Client: The target is an ANTAR domain-containing protein from Caballeronia.

Target sequence: MTTNEHELLQGSSTDHRIADCHRMIEAQSERLAKAIFSGADPTQARVVLYCLKGSLSALEASKAAIALDVRASIHQSLFGTPNKSKTK

Starting nanobody, numbered sequentially: QVQLQESGGGLVQAGGSLRLSCAASGRIFSDIDMAWFRQTPGKEREFVAAILEPEGLILYADSVKGRLTISRGNAKNTVSLQMNVLKPDDTAVYYCAAHQTLGGRASTYWGQGTQVTVSS

In silico complex, binder last:
């Protein structure tokens, strides 16, 4: 598997995790709202929602990093730009 | 001691749009939580959308995400619900709700409701 193919497969896996995280956030949002407006203690539901939103942010940052790596690899393949910046 | 007044309901064709508004008055402390719920006859009242304070956290039910948008007016005691791409299943009485803690005591308030009817 080439570096581009590996990075594209990683991007697809990250997309599935992002979609799962969105579904969990939507379900947890409903639980939190129901707790507040029914008079139940919302503390645990709010903490869970906050953690899910943090996970989503981390996944989206990872997706952005993968996309930058793929674009750099494509540029290198098309234009033959050698080591213009070593890993430092 | 908080009164809620909804407005903007009515009859609309499927695919159409409506904007609901709710104004809270009375003994309001800053940063009141506000929400929309809806109910069809014979069913439980279901959550639609909320803005929770102090962060302005916006929450949506799964069934309305991407079509309905909750927002605050210029004053934080007002909330609107922009309803786009309406479906017959969105037909319901829409209730505004508010929640605040006053002197360590939590209170929830409900409006009278406004009818939204979406025709096929």
């Amino acid at each position: 598997m080439t570096t581009n193919e590996h990075e594209l497969l990683q991007g697809s896996s990250t997309d599935h995790r992002i979609a799962d995280c969105h579904r969990m956030i939507e379900a947890q949002s409903e639980r939190l709202a129901k707790a507040i407006f029914s008079g139940a203690d919302p503390t645990q539901a709010r903490v869970v929602l906050y953690c899910l939103k943090g996970s989503l942010s981390a996944l989206e940052a990872s997706k952005a990093a993968i996309a930058l790596d793929v674009r750099a690899s494509i540029h290198q393949s098309l234009f033959g730009t050698p080591n213009k910046s070593k890993t430092k | 001691q908080v009164q809620l007044q909804e407005s903007g309901g009515g009859l609309v064709q499927a695919g159409g749009s409506l904007r609901l508004s709710c104004a809270a008055s009375g003994r309001i402390f800053s940063d009141i939580d506000m929400a929309w719920f809806r109910q069809t006859p014979g069913k439980e009242r279901e959550f639609v959308a909320a803005i929770l304070e102090p962060e302005g956290l916006i929450l949506y039910a799964d069934s309305v995400k991407g079509r309905l948008t909750i927002s605050r007016g210029n004053a934080k005691n007002t909330v609107s619900l922009q309803m786009n791409v309406l479906k017959p299943d969105d037909t319901a009485v829409y209730y505004c709700a508010a929640h605040q803690t006053l002197g360590g005591r939590a209170s929830t308030y409900w409006g009278q409701g406004t009818q939204v009817t979406v025709s096929s």

Consultant: All structures and outcomes here are computed predictions, not measurements.

Client: How does the first round go, with L57S in the binder's CDR2 and A97D in CDR3?

Consultant: Predicted affinity decreases, so the starting design remains the reference. Leu57 grazes target Leu32, Leu49 and Lys53, while Ala97 rests against target Phe37. The variant has no reliable pose. Burying a charge beside that aromatic ring may be costly, but neither substitution is isolated.

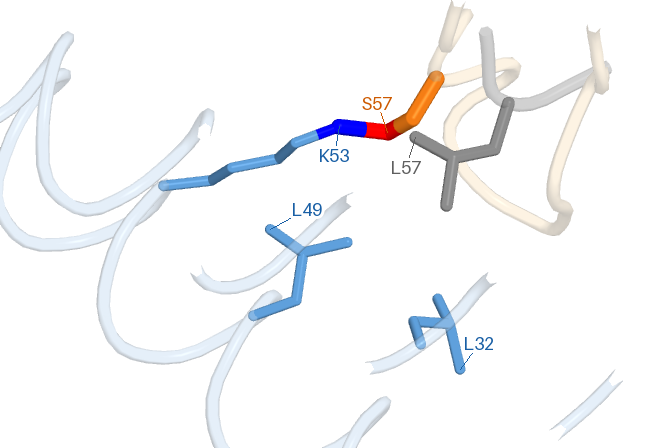
L57S beside target Leu32, Leu49 and Lys53, with the old side chain gray, the new one orange and target residues blue. Dashes in these pictures mark polar contacts in a single prediction; only those that persist from model to model count as bonds in the text.

Client: What about D33E and A35F in CDR1, L59M in CDR2 and A98S in CDR3?

Consultant: This set underperforms in silico and is dropped. In the reference, binder Ala35 sits against target Phe37, which Asp33 and Ala98 only brush, and Leu59 meets target Ser29 and Leu32. Phenylalanine at 35 could crowd the ring, though the variant's placement is too uncertain to tell.

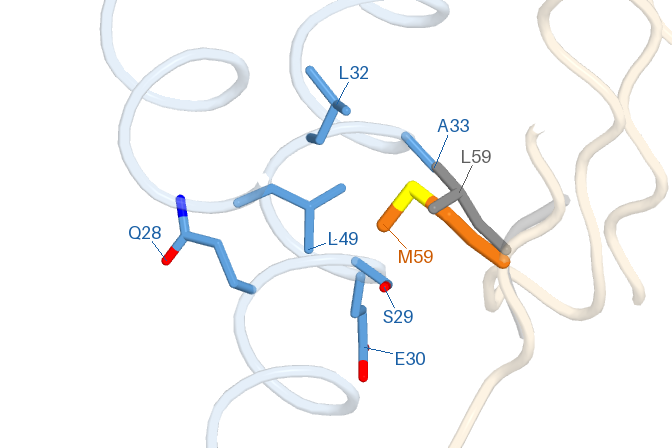
L59M laid onto the earlier pose, near target Ser29, Glu30 and Leu32.

Client: And T108V alone, in CDR3?

Consultant: The modelled interaction gets stronger, making this the reference. Both side chains lie against target Phe37. Valine has nearly threonine's shape, with a methyl replacing the hydroxyl, which probably suits the nonpolar ring better.

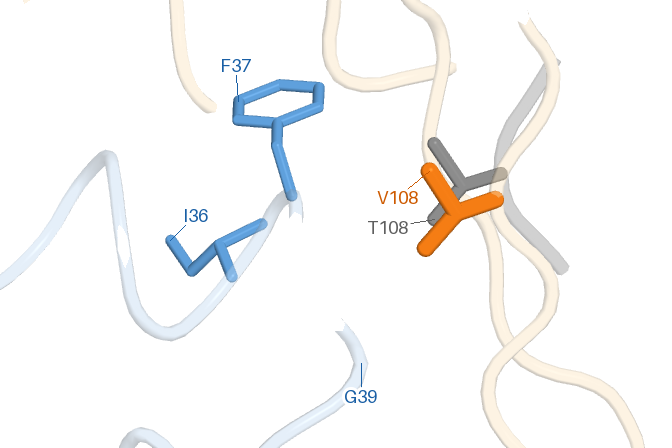
T108V with target Ile36, Phe37 and Gly39.

Client: What comes of adding A35L, L57F, L59D and A98R?

Consultant: Predicted affinity decreases sharply, and none is kept. No credible pose emerges. The substitutions enlarge two alanines beside target Phe37, put a ring where Leu57 skims target Leu49 and Lys53, and bring a charge where Leu59 meets target Leu32. Crowding and lost hydrophobic contact are both plausible.

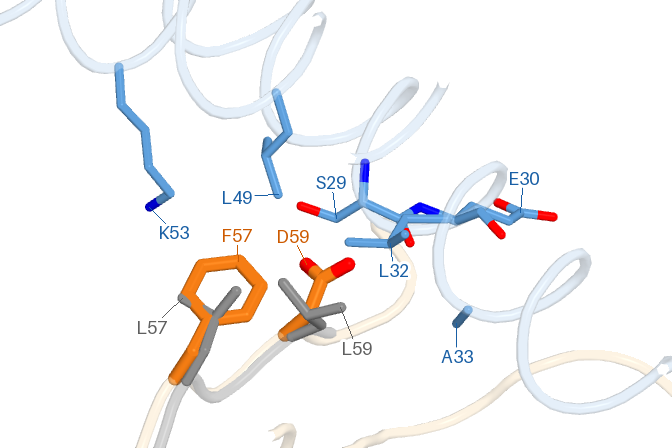
L59D and L57F laid onto the earlier pose, near target Ser29, Leu32, Leu49 and Lys53.

Client: How do E55D in CDR2 and T101V in CDR3 fare?

Consultant: They score about level with the reference, which stays. Glu55 forms a salt bridge with target Arg46, whereas the shorter Asp55 finds no consistent partner. Neither residue at 101 steadily engages the target. The bridge therefore seems to contribute little here.

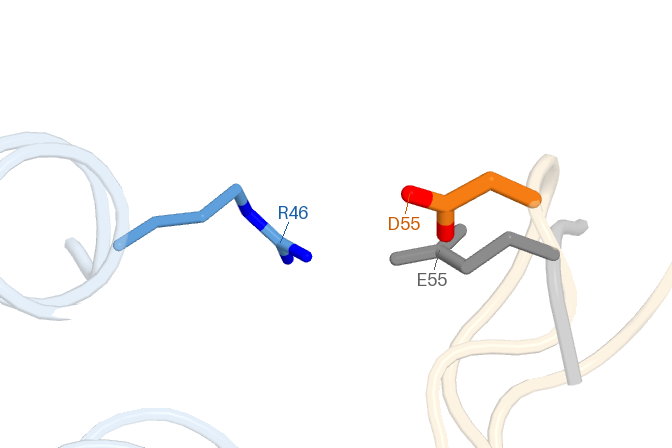
E55D and target Arg46.

Client: What about A50S with L57M, both in CDR2?

Consultant: The pair is inferior by the score and is set aside. Ala50 lightly touches target Phe37, and serine also grazes target Ala33. Met57 settles against target Leu49, which leucine only skimmed. These added contacts don't explain the decline, though a hydroxyl may be unwelcome in such nonpolar surroundings.

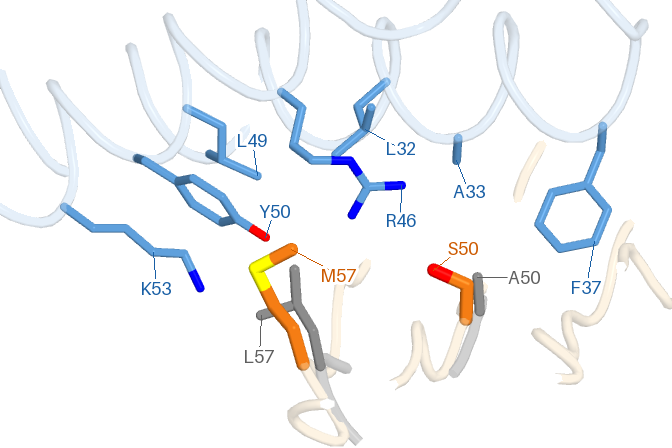
L57M and A50S with target Ala33, Phe37 and Leu49.

Client: What does D33E do by itself?

Consultant: It weakens the modelled interaction, so Asp33 stays. Either acid only brushes target Ile36 and Phe37. Elsewhere, binder Leu59 loses its packing with target Leu32, as does binder Lys65 with target Glu26, suggesting that the longer side chain shifts how the nanobody sits.

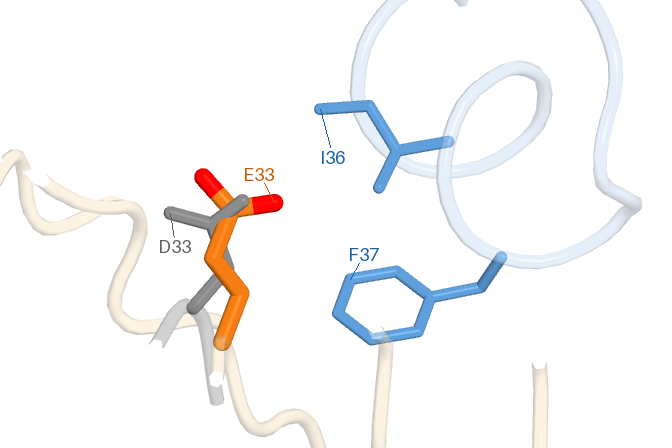
D33E beside target Ile36 and Phe37.

Client: And L52D and L59F in CDR2, with H99R and V108I in CDR3?

Consultant: The variant underperforms badly in silico and is discarded. It cannot be placed with confidence. In the reference, Leu52 covers target Leu32, Ile36 and Phe37, and His99 shares the latter two. Charges at both positions probably suit this hydrophobic patch poorly, although the extra bulk at 59 and 108 may also matter.

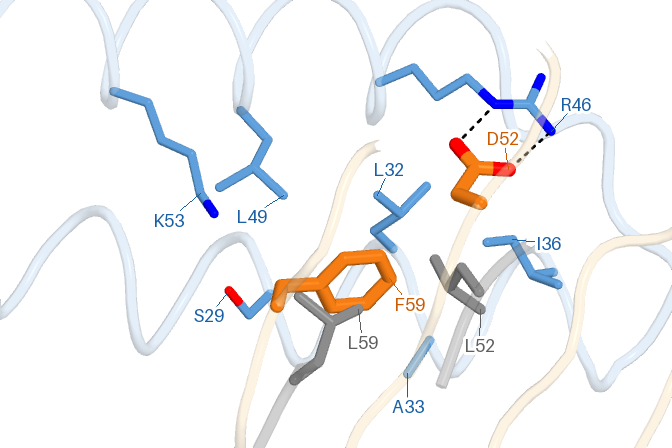
L59F and L52D with target Ser29, Leu32, Ala33 and Ile36.

Client: How does the single substitution A50Y turn out?

Consultant: Predicted affinity falls steeply, and the reference holds. Alanine just reaches target Phe37, while tyrosine leaves no dependable pose. The likely reason is that this position has too little room for a large ring.

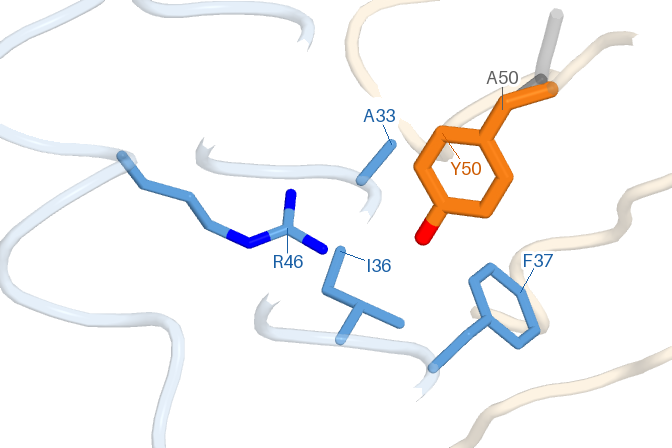
A50Y near target Ala33, Ile36 and Phe37.

Client: What happens when E55D is paired with L59V?

Consultant: The pair outperforms the reference in silico and replaces it. Asp55 trades the bridge to target Arg46 for a glancing contact with target Lys53. Val59 meets target Ser29 and Glu30, where leucine met Ser29 and Leu32. Binder Asp33, Phe47 and Leu52 also gain packing against target Phe37, Lys34 and Ala33, respectively. The smaller valine may let the whole surface sit closer.

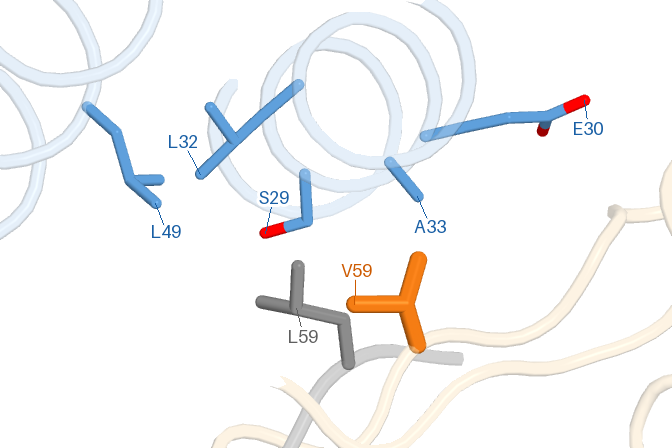
L59V with target Ser29, Glu30 and Leu32.

Client: And D33L together with E53Y in CDR2?

Consultant: The modelled interaction gets weaker, so neither is retained. Leu33 leans on target Ile36, whereas Asp33 lay against target Phe37. Tyr53 packs against and hydrogen-bonds to target Arg46, which Glu53 hardly reached. The contacts give no clear explanation, and an extra hydrogen bond evidently guarantees no gain.

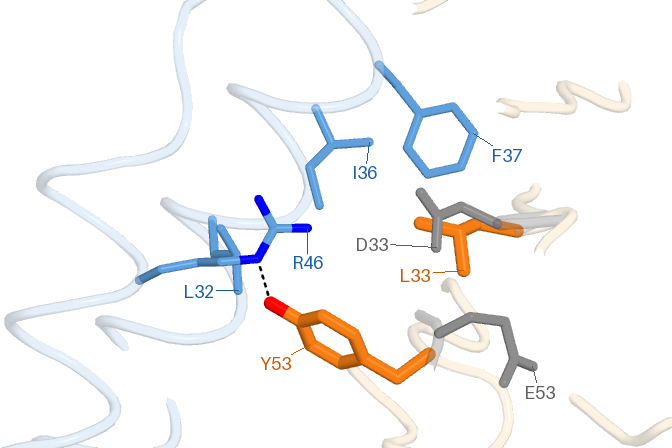
D33L and E53Y with target Ile36, Phe37 and Arg46.

Client: What if D55E restores the glutamate?

Consultant: Predicted affinity is essentially unchanged, and the reference keeps Asp55. Glutamate exchanges the faint contact with target Lys53 for the salt bridge to target Arg46, again to little effect. This points to L59V as the source of the earlier pair's gain.

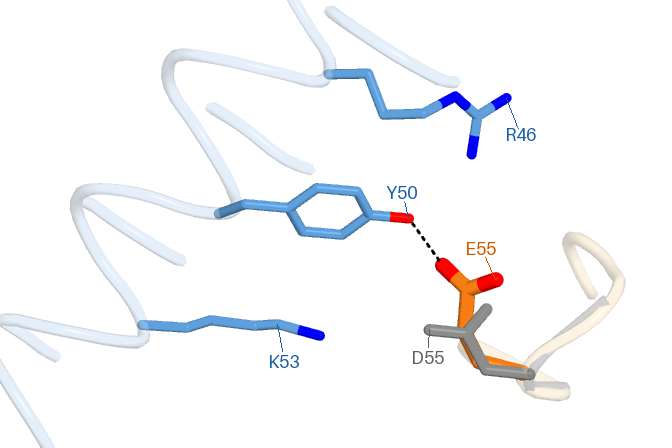
D55E with target Arg46, Tyr50 and Lys53.

Client: How about F29S in CDR1, P54R in CDR2, and A97G and G103D in CDR3?

Consultant: This combination is superior by the score, and all four carry forward. Pro54 had no stable contact, but Arg54 lies against target Arg46 despite their like charges. Binder Asp55 now packs and forms a salt bridge with that target arginine, and hydrogen-bonds to target Tyr50. Removing proline may let the loop rearrange, with the acid offsetting the repulsion. Gly97 touches target Phe37 less than alanine did, and binder positions 29 and 103 have no steady partners before or after. No single substitution can be credited.

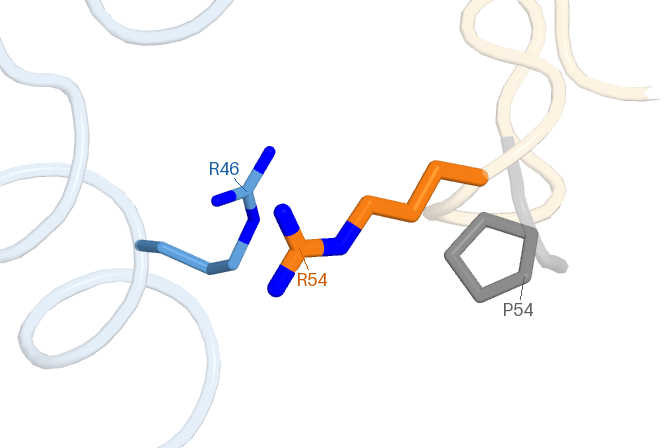
P54R beside target Arg46.

Client: What follows from R54V and V59N?

Consultant: Predicted affinity decreases, leaving the reference in place. Val54 has no lasting contact, and binder Asp55 also stops packing against target Arg46. Asn59 keeps target Ser29 but loses Glu30. Thinner packing at either site could be responsible.

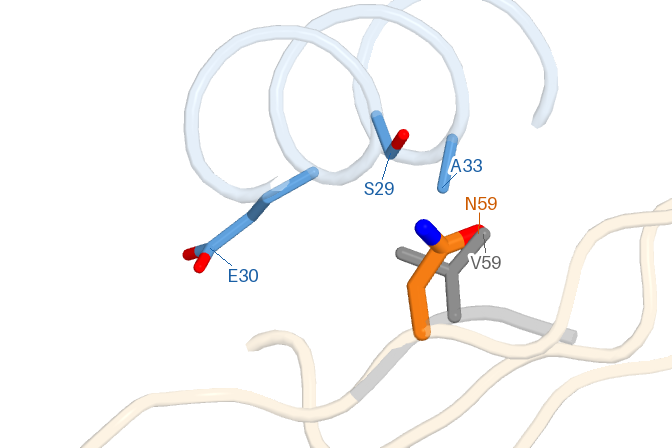
V59N with target Ser29, Glu30 and Ala33.

Client: And a round combining A35F, V59Q, A98V and V108L?

Consultant: It is far inferior by the score and is not adopted. Three side chains around target Phe37 grow, while a longer, polar glutamine replaces the valine beside target Ser29 and Glu30. Overfilling is a reasonable guess, but there is no trustworthy pose to confirm it.

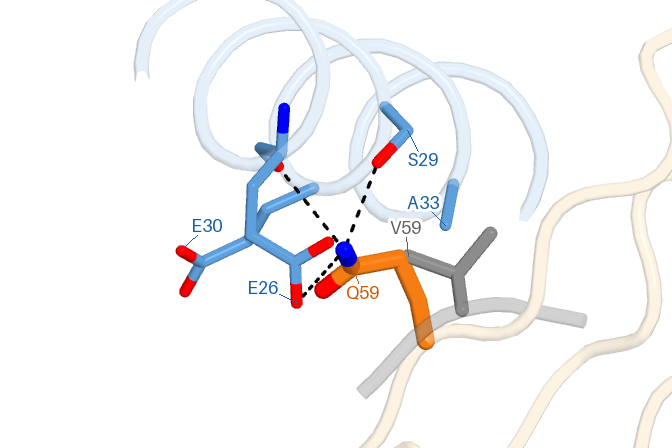
V59Q with target Glu26, Ser29, Glu30 and Ala33.

Client: What do L52F and L57F do in CDR2?

Consultant: The modelled interaction gets much weaker, so both leucines stay. Phe52 keeps target Ala33 and Ile36 but exchanges Leu32 for Phe37, while Phe57 remains peripheral, skimming target Leu32 and Leu49. Binder Asp33 and Arg54 lose their packing against target Phe37 and Arg46, respectively, and the hydrogen bond to target Tyr50 disappears. The rings may push neighboring residues out of position.

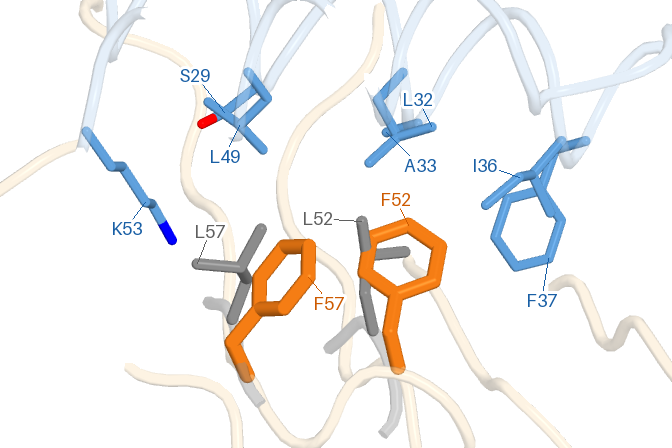
L52F and L57F with target Leu32, Ile36, Phe37 and Leu49.

Client: How do L57I and V108N compare?

Consultant: They perform about as well in silico as the reference, which is retained. Ile57, like leucine, only grazes the target. Asn108 replaces valine's packing with hydrogen bonds to the backbone of target Ile36 and Phe37, and binder Arg54 loses its packing against target Arg46. Gains and losses may cancel.

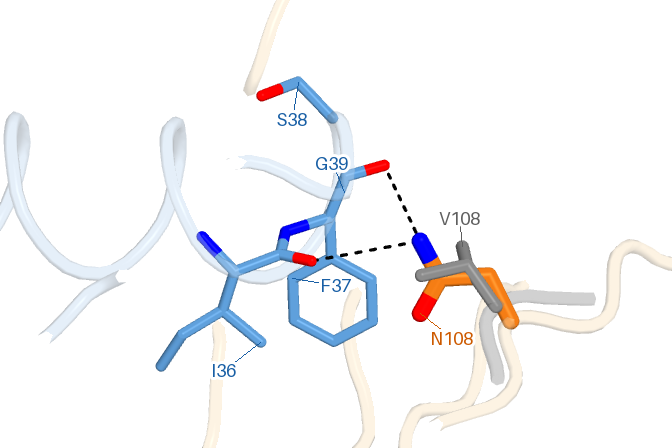
V108N with target Ile36, Phe37, Ser38 and Gly39.

Client: Which design is best overall?

Consultant: The one carrying F29S, P54R, E55D, L59V, A97G, G103D and T108V. It is far superior to the start by the score, and its interface is predicted with moderate confidence.

Its sequence: QVQLQESGGGLVQAGGSLRLSCAASGRISSDIDMAWFRQTPGKEREFVAAILERDGLIVYADSVKGRLTISRGNAKNTVSLQMNVLKPDDTAVYYCGAHQTLDGRASVYWGQGTQVTVSS

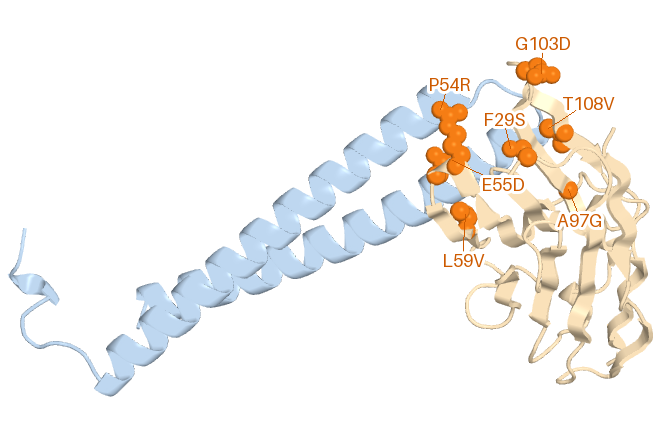
The final complex, with the target pale blue, the binder pale orange and side chains that differ from the start as orange spheres.

Client: So what does this target want from a binder?

Consultant: The predictions favor a snug, largely nonpolar cradle around target Phe37, formed by binder Asp33, Ala35, His99 and Val108 with the framework's own Phe37 and Trp110. Valine outscores threonine at 108, although asparagine reaching the target backbone may be an alternative. Along the helix, they favor leucine at 52 against target Leu32, Ala33 and Ile36, and compact valine at 59 against target Ser29 and Glu30. Binder Phe47 adds packing and Lys65 bridges to target Glu26, but neither is varied.

Binder Arg54 and Asp55 engage target Arg46, with Asp55 also reaching Tyr50. That arrangement is favored only as part of a combination, and a salt bridge there alone seems to matter little.

The predictions disfavor tyrosine at binder position 50 and glutamate at 33. Less directly, since these come in groups, they discourage bulk at 35 and 98, aromatic rings at 52 and 57, and new charges at 52, 97 or 99 facing the hydrophobic patch.